Design review of a minibinder against a Streptomyces molybdenum cofactor biosynthesis protein

The starting design was a 75-residue minibinder, a short strand followed by three helices, modelled against a molybdenum cofactor biosynthesis protein from Streptomyces. All structures and binding effects described here were computed, not measured.

Target sequence, possibly one domain of the protein: MSQVEVRRHLGIVGDRYFAQPAHRDASVTIMAVESLPLGINPSVDLRQTRRNILLRGVDIDSYIGWVIELDSGNGPVALGVNRAARPCAWMDAVIGPGAQRALRGKGGVRCTPLSNGVIQVGKARFRVVEQLISGNAASRRRHS

Starting design: QEDLELYIPDNEGALEFLRSLVLDDPERYRRAYRQIKEAVEAYRRSGDESEEVREEIEGDEEILREMEEIERERQ

Predicted structure:
Amino acid sequence: MSQVEVRRHLGIVGDRYFAQPAHRDASVTIMAVESLPLGINPSVDLRQTRRNILLRGVDIDSYIGWVIELDSGNGPVALGVNRAARPCAWMDAVIGPGAQRALRGKGGVRCTPLSNGVIQVGKARFRVVEQLISGNAASRRRHS
Amino acid sequence: QEDLELYIPDNEGALEFLRSLVLDDPERYRRAYRQIKEAVEAYRRSGDESEEVREEIEGDEEILREMEEIERERQ
């Protein structure tokens, strides 16, 4: 139902990318609800995104290169935000023509969990922790 | 800290959408399959080896396999 268990460096328990070596840096996908291409299809179903988590209230794409925390009531879960999750051809096919282009640069991010925890639907707190040490971010932005 | 709303879409929902679509609008189902397949082929011809593109292709190939399985089950 409304929550997932997250394991450090492995991903979301029960997800198809959980504990897959090829997806270690990309096991959790997060997209901003504000990125949904409602101008193309006002009835977009969140399930059509094929993202693990959607967030309303943060420009998550701007945090590539950072460690963030999400705390949905079960303590903080730290996530390394590694790179963009490119919108795929599925988006045009399912949402409507132009959706893939409309999501360019805002189709979400691929993350790895840096701590164990539970993430649940509802209110959550977001915090920027630190920059990722291991690389140059694809985009750099000021963060509070 | 900022207060957000967090959603966890049911990943099985994409399969449910496809199962409804194949019944309700089989021509649209076929067009979607062809469109995704052509996009994957175009990316492979481009020679782009970036992780982002590889991950995009992988996602689209998963969709194609699911659509093929759904079609097989329906027939």
């Amino acid at each position: 139902m409304s929550q997932v268990e997250v394991r450090r460096h492995l991903g979301i328990v029960g997800d198809r990318y959980f504990a897959q070596p090829a997806h270690r840096d990309a096991s959790v996908t997060i997209m901003a609800v504000e990125s949904l291409p409602l101008g193309i299809n006002p009835s977009v179903d969140l399930r059509q995104t094929r993202r693990n988590i959607l967030l309303r209230g943060v420009d998550i794409d701007s945090y590539i290169g950072w460690v963030i925390e999400l705390d949905s009531g079960n303590g903080p879960v730290a996530l390394g935000v590694n790179r963009a999750a490119r919108p795929c051809a599925w988006m045009d096919a399912v949402i409507g023509p132009g959706a893939q282009r409309a999501l360019r640069g805002k189709g979400g991010v691929r993350c790895t969990p840096l701590s164990n925890g539970v993430i649940q639907v509802g209110k959550a707190r977001f915090r920027v922790v630190e920059q990722l040490i291991s690389g140059n971010a694809a985009s750099r932005r000021r963060h509070s | 800290q900022e207060d957000l709303e967090l959603y966890i879409p049911d990943n099985e929902g994409a399969l449910e959408f496809l199962r409804s679509l194949v019944l309700d609008d089989p021509e649209r189902y076929r067009r979607a399959y062809r469109q995704i397949k052509e996009a994957v082929e175009a990316y492979r011809r481009s020679g782009d080896e970036s992780e982002e593109v590889r991950e995009e292709i992988e996602g689209d190939e998963e969709i194609l396999r699911e659509m093929e399985e759904i079609e097989r089950e329906r027939q």

The binder's N-terminal segment made backbone hydrogen bonds with the target's Leu54, Arg56, Gly122, Ala124 and Phe126. Its first two helices lay against the target helix bearing Trp90, and its acidic third helix faced the target's Arg16, Arg50, Arg83, Arg86 and Arg110. This design served as the current lead at the outset.

The first step, D10E, left the ranking about the same. In the loop after the binder's strand, aspartate had grazed the target's Arg47, and glutamate only brushed its Met1. The substitution was not kept.

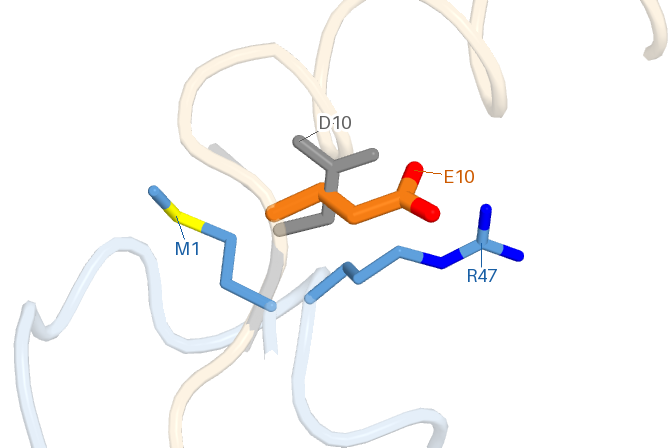
D10E is shown near the target's Met1 and Arg47, with the old side chain gray, the new one orange and target residues blue. Only one of the repeated predictions is pictured each time, with dashes for its possible hydrogen bonds; some don't hold up in repeat predictions, and the text doesn't count them.

E5Q and E52D together made little difference to predicted affinity and were set aside. In the binder's strand, Gln5 preserved the backbone bond to the target's Arg56. In the third helix, Asp52 gave up packing against the target's Arg83 but formed a salt bridge with its Arg86.

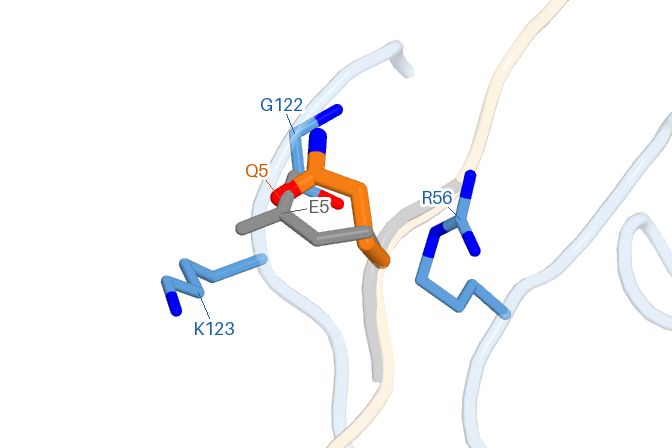
E5Q is shown with the target's Arg56, Gly122 and Lys123.

With L6Y and E58L, the design ranked far worse. The binder's Leu6 had rested against the target's Leu55 and Ala124 and bonded to the Gly122 backbone, whereas tyrosine lay against the target's Val4, Ile53 and Val121. Neighboring backbone bonds also disappeared, suggesting that the larger ring disturbed the pairing. However, binder position 58 lost its hydrogen bond to the target's His23, so either substitution could have been responsible.

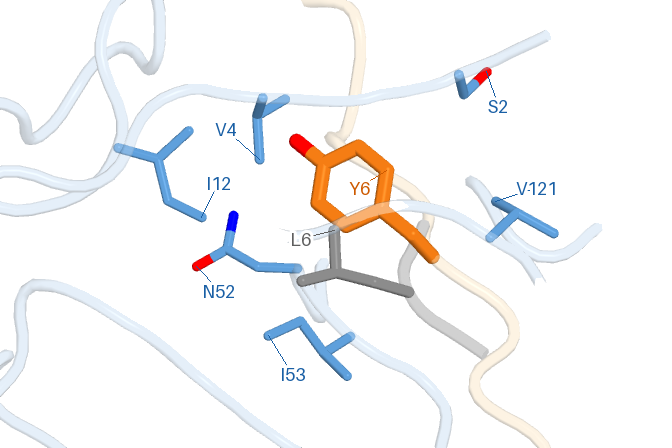
L6Y is shown with the target's Val4, Ile53 and Val121, the old binder laid onto the new pose.

The pair E55R and E66G was disfavored by the calculation. The binder's Glu55 had formed salt bridges with the target's Arg83 and Arg110. Arginine reached the target's Ala22, His23 and Asp25 instead, but put positive charge near Arg83, a plausible cost. The binder's Glu66 had only skimmed the target's Arg50, though glycine may also have loosened the helix.

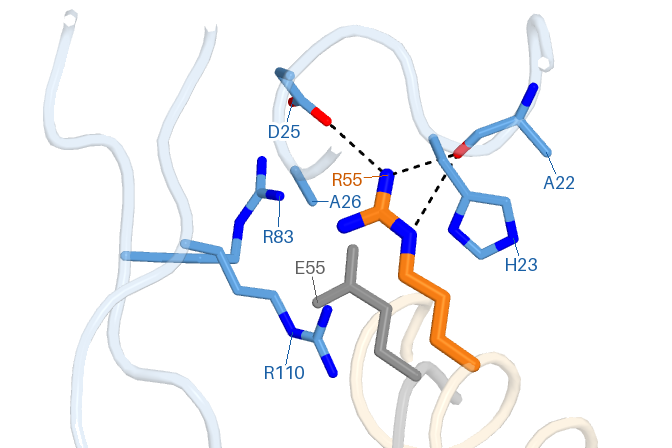
E55R is shown with the target's His23, Asp25, Arg83 and Arg110.

E5S ranked level with the current lead and was not adopted. Like glutamate and glutamine, serine made the backbone bond to the target's Arg56, which suggested that the main chain mattered most here.

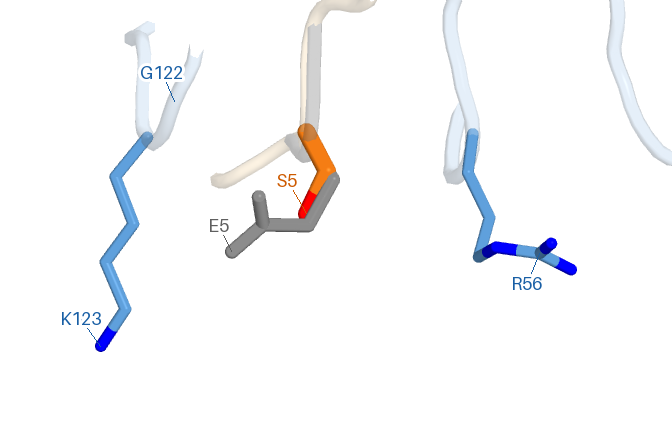
E5S is shown beside the target's Arg56, Gly122 and Lys123.

E51I raised predicted affinity and became the current lead. In the third helix, glutamate had both packed against the target's Arg83 and formed a salt bridge with it, while isoleucine kept only the packing. A hydrophobic side chain may have better suited the arginine's aliphatic stem. The binder's Glu56 and Asp60 also gained packing against the target's Pro87 and Ala89, respectively.

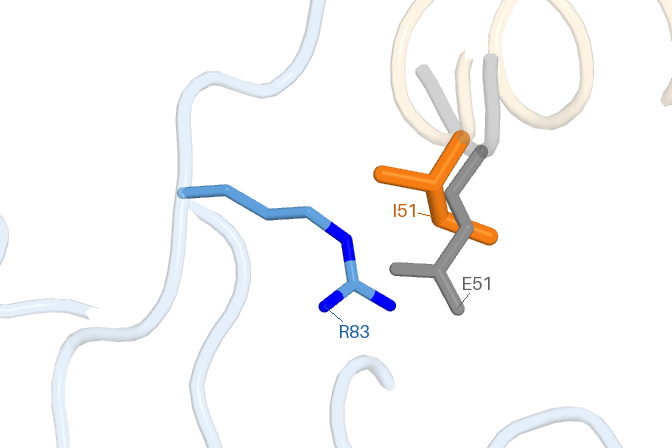
E51I is shown with the target's Arg83.

After D10I, predicted affinity fell. Both side chains made only glancing contact with the target's Met1 and Arg47, and contacts elsewhere were both gained and lost, so the interface offered no clear explanation.

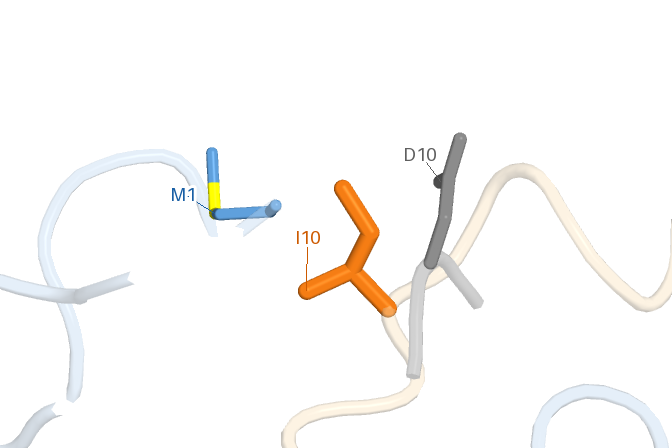
D10I is shown near the target's Met1.

E55S ranked far worse. Serine managed a hydrogen bond to the target's Arg83, but the salt bridges to Arg83 and Arg110 were gone. Together with the earlier arginine variant, this suggested that binder position 55 needed glutamate's negative charge and perhaps its reach.

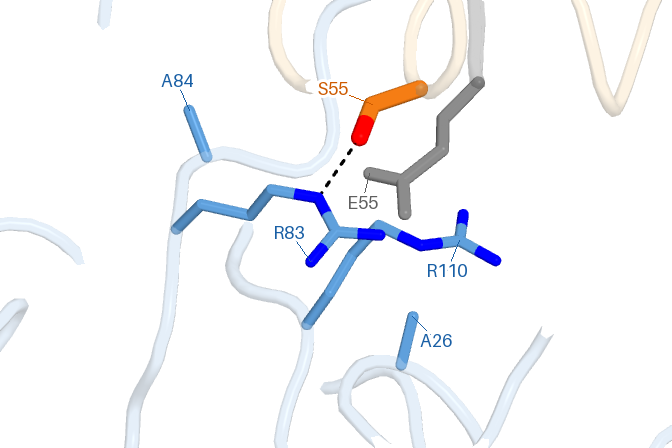
E55S is shown with the target's Ala26, Arg83, Ala84 and Arg110.

The next step combined Y7P and N11Q, which the calculation favored, and both were carried forward. The binder's Tyr7 had touched the target's Val33, Leu46 and Leu54, with hydrogen bonds to Arg56 and the Leu54 backbone. Proline, which has no backbone NH to donate, nestled among the target's Leu46, Arg47, Ile53 and Leu54. In the first helix, position 11 left the target's Arg50 for its Arg16 and a backbone bond with its Gly14. The pose shifted and the strand changed register, with the binder's Glu2 now paired to the target's Ala124 and the binder's Asp3 to the target's Arg56. Neither substitution could be credited alone.

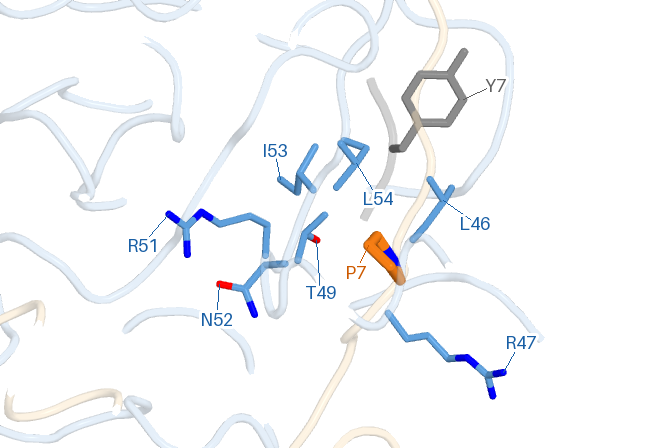
Y7P is shown with the target's Leu46, Arg47, Ile53 and Leu54, the old binder laid onto the new pose.

I51E, a return to the original residue, made predicted affinity fall sharply. Glutamate scarcely reached the target's Arg83, where isoleucine had packed, and the pose shifted, undoing the new pairing at binder positions 2 and 3. Isoleucine was thus preferred over glutamate in both backgrounds.

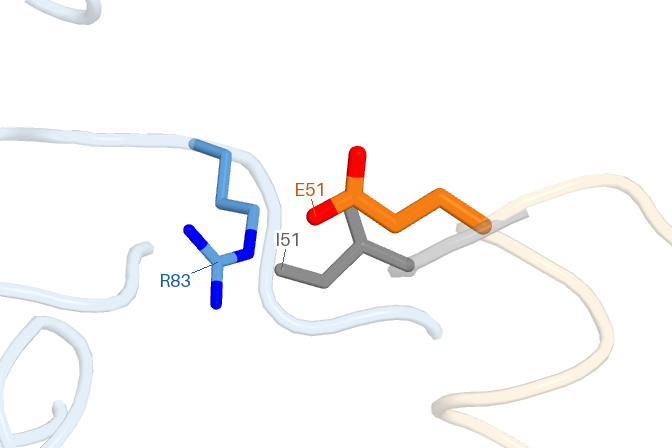
I51E is shown beside the target's Arg83.

G59Q ranked better and joined the current lead. Glycine in the third helix had hardly touched the target's Tyr17, whereas glutamine packed against its Cys88. The side chain probably filled open space, and replacing glycine may also have steadied the helix.

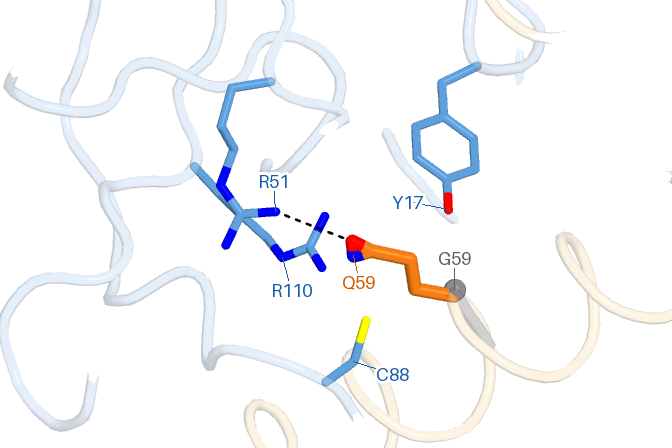
G59Q is shown with the target's Tyr17, Arg51, Cys88 and Arg110.

L4D with Q59E was strongly disfavored. The binder's Leu4 had occupied a hydrophobic patch formed by the target's Ile53, Leu55, Ile119 and Ala124. Aspartate lay against the target's Arg56 instead, and the pose and strand pairing shifted. The binder's Glu59 stayed on the target's Cys88 and added salt bridges to its Arg16, Arg51 and Arg110. Losing the leucine anchor seemed the likelier cause, although the two effects were not separated.

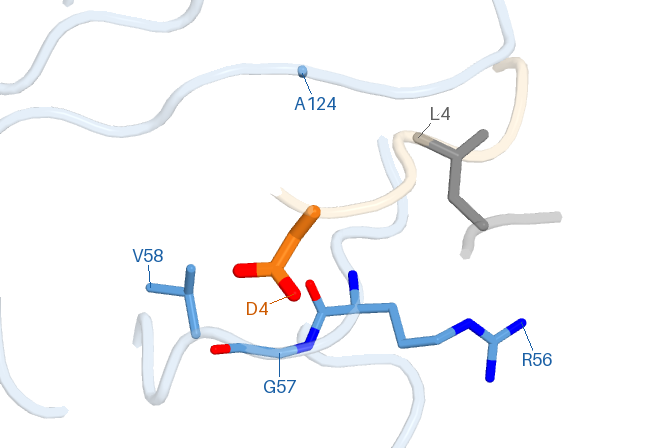
L4D is shown with the target's Arg56, Val58 and Ala124, the old binder laid onto the new pose.

With D3I, predicted affinity fell steeply. The binder's Asp3 had held the target's Arg56 through backbone pairing, packing and a salt bridge. Isoleucine moved to the target's Ile53, Val121 and Ala124 and bonded to the Gly122 backbone, while the binder's Leu4 lost the target's Leu55. A second hydrophobic residue may have competed for the leucine's patch.

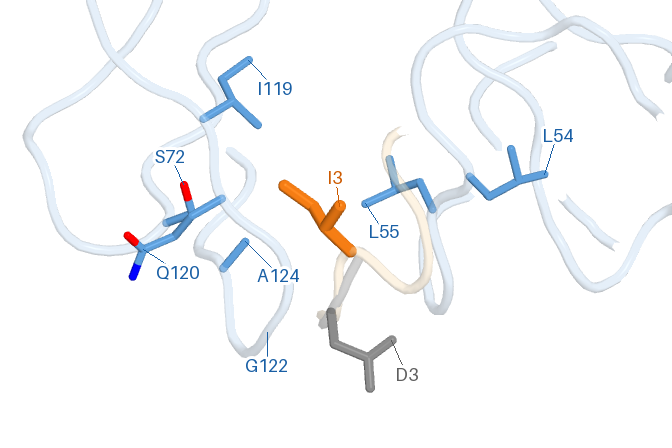
D3I is shown with the target's Leu55, Ile119, Gly122 and Ala124.

F17M ranked worse. In the first helix, phenylalanine had lain against the target's Asp45, Arg47, Gln48 and Trp90, and methionine retained all but Asp45. A flat, rigid ring probably covered this surface better than a flexible chain.

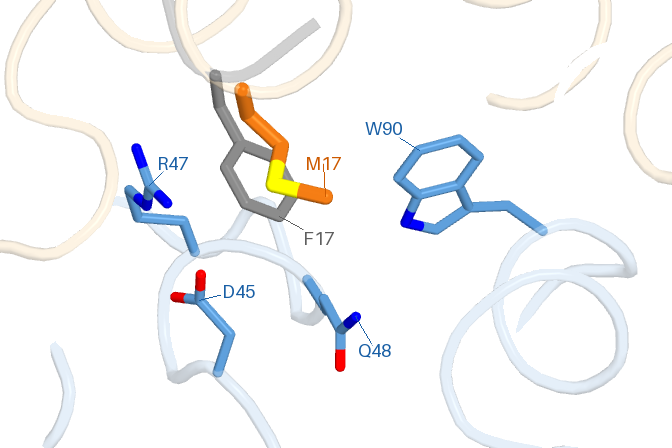
F17M is shown with the target's Asp45, Arg47, Gln48 and Trp90.

P7I was heavily disfavored by the calculation. Isoleucine still touched the target's Leu46 and regained the backbone bond to Leu54 that tyrosine had made, but lost proline's other packing. The strand slid back toward its starting register even with the binder's Gln11 present, suggesting that proline maintained the newer arrangement.

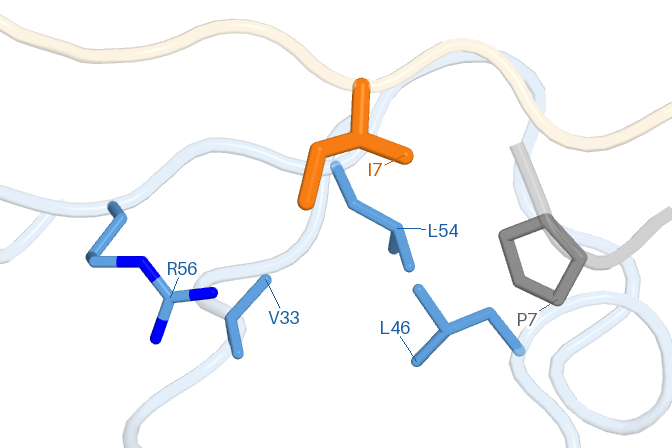
P7I is shown with the target's Val33, Leu46, Leu54 and Arg56, the old binder laid onto the new pose.

R65G left predicted affinity essentially unchanged and was not retained. Neither residue at this third-helix position made lasting contact with the target.

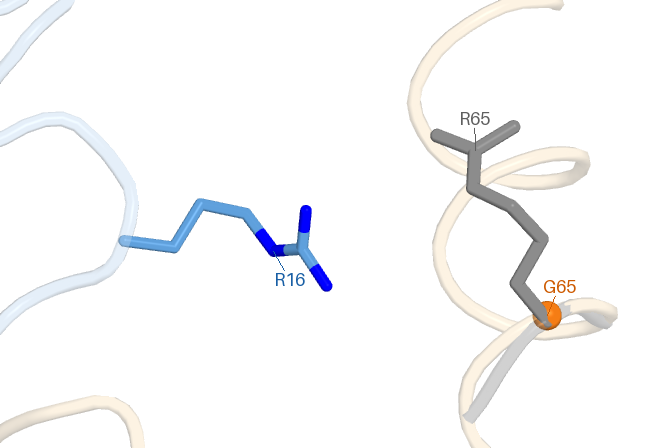
R65G is shown with the target's Arg16.

The best design overall carried Y7P, N11Q, E51I and G59Q. It ranked far better than the start, and its interface was predicted with confidence.

Final design: QEDLELPIPDQEGALEFLRSLVLDDPERYRRAYRQIKEAVEAYRRSGDESIEVREEIEQDEEILREMEEIERERQ

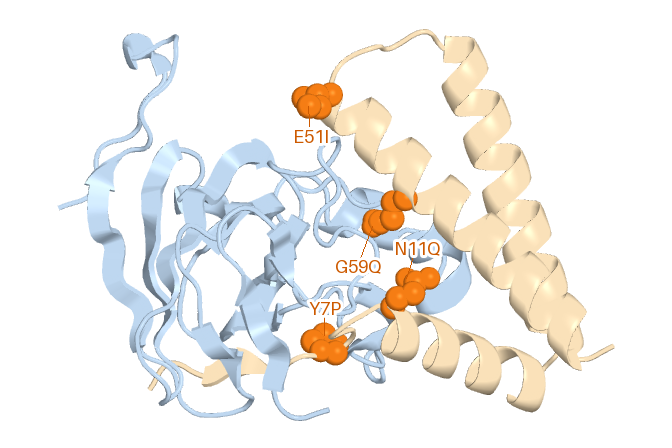
The final complex is shown with the target pale blue, the binder pale orange and side chains that differ from the start as orange spheres.

Along the binder's N-terminal segment, the predictions favored an acid at position 3 for the target's Arg56, leucine at 4 for the hydrophobic patch around the target's Ile53 and Leu55, and proline at 7, apparently to set the register. In the first helix they favored an aromatic ring at 17 beside the target's Trp90, while glutamine at 11 was supported only alongside the proline. In the third helix they favored a hydrophobic residue at 51 against the target's Arg83, glutamate at 55 for its Arg83 and Arg110, and glutamine over glycine at 59 against its Cys88.

Binder position 65 tolerated change, as did position 5 in the starting register. The calculation disfavored isoleucine at 3, 7 or 10, removal of the acid at 55, and the pairs containing aspartate at 4 or tyrosine at 6. Although the target surface was rich in arginine, extra salt bridges did not reliably raise predicted affinity, and the favored designs combined well-placed acids with close nonpolar packing.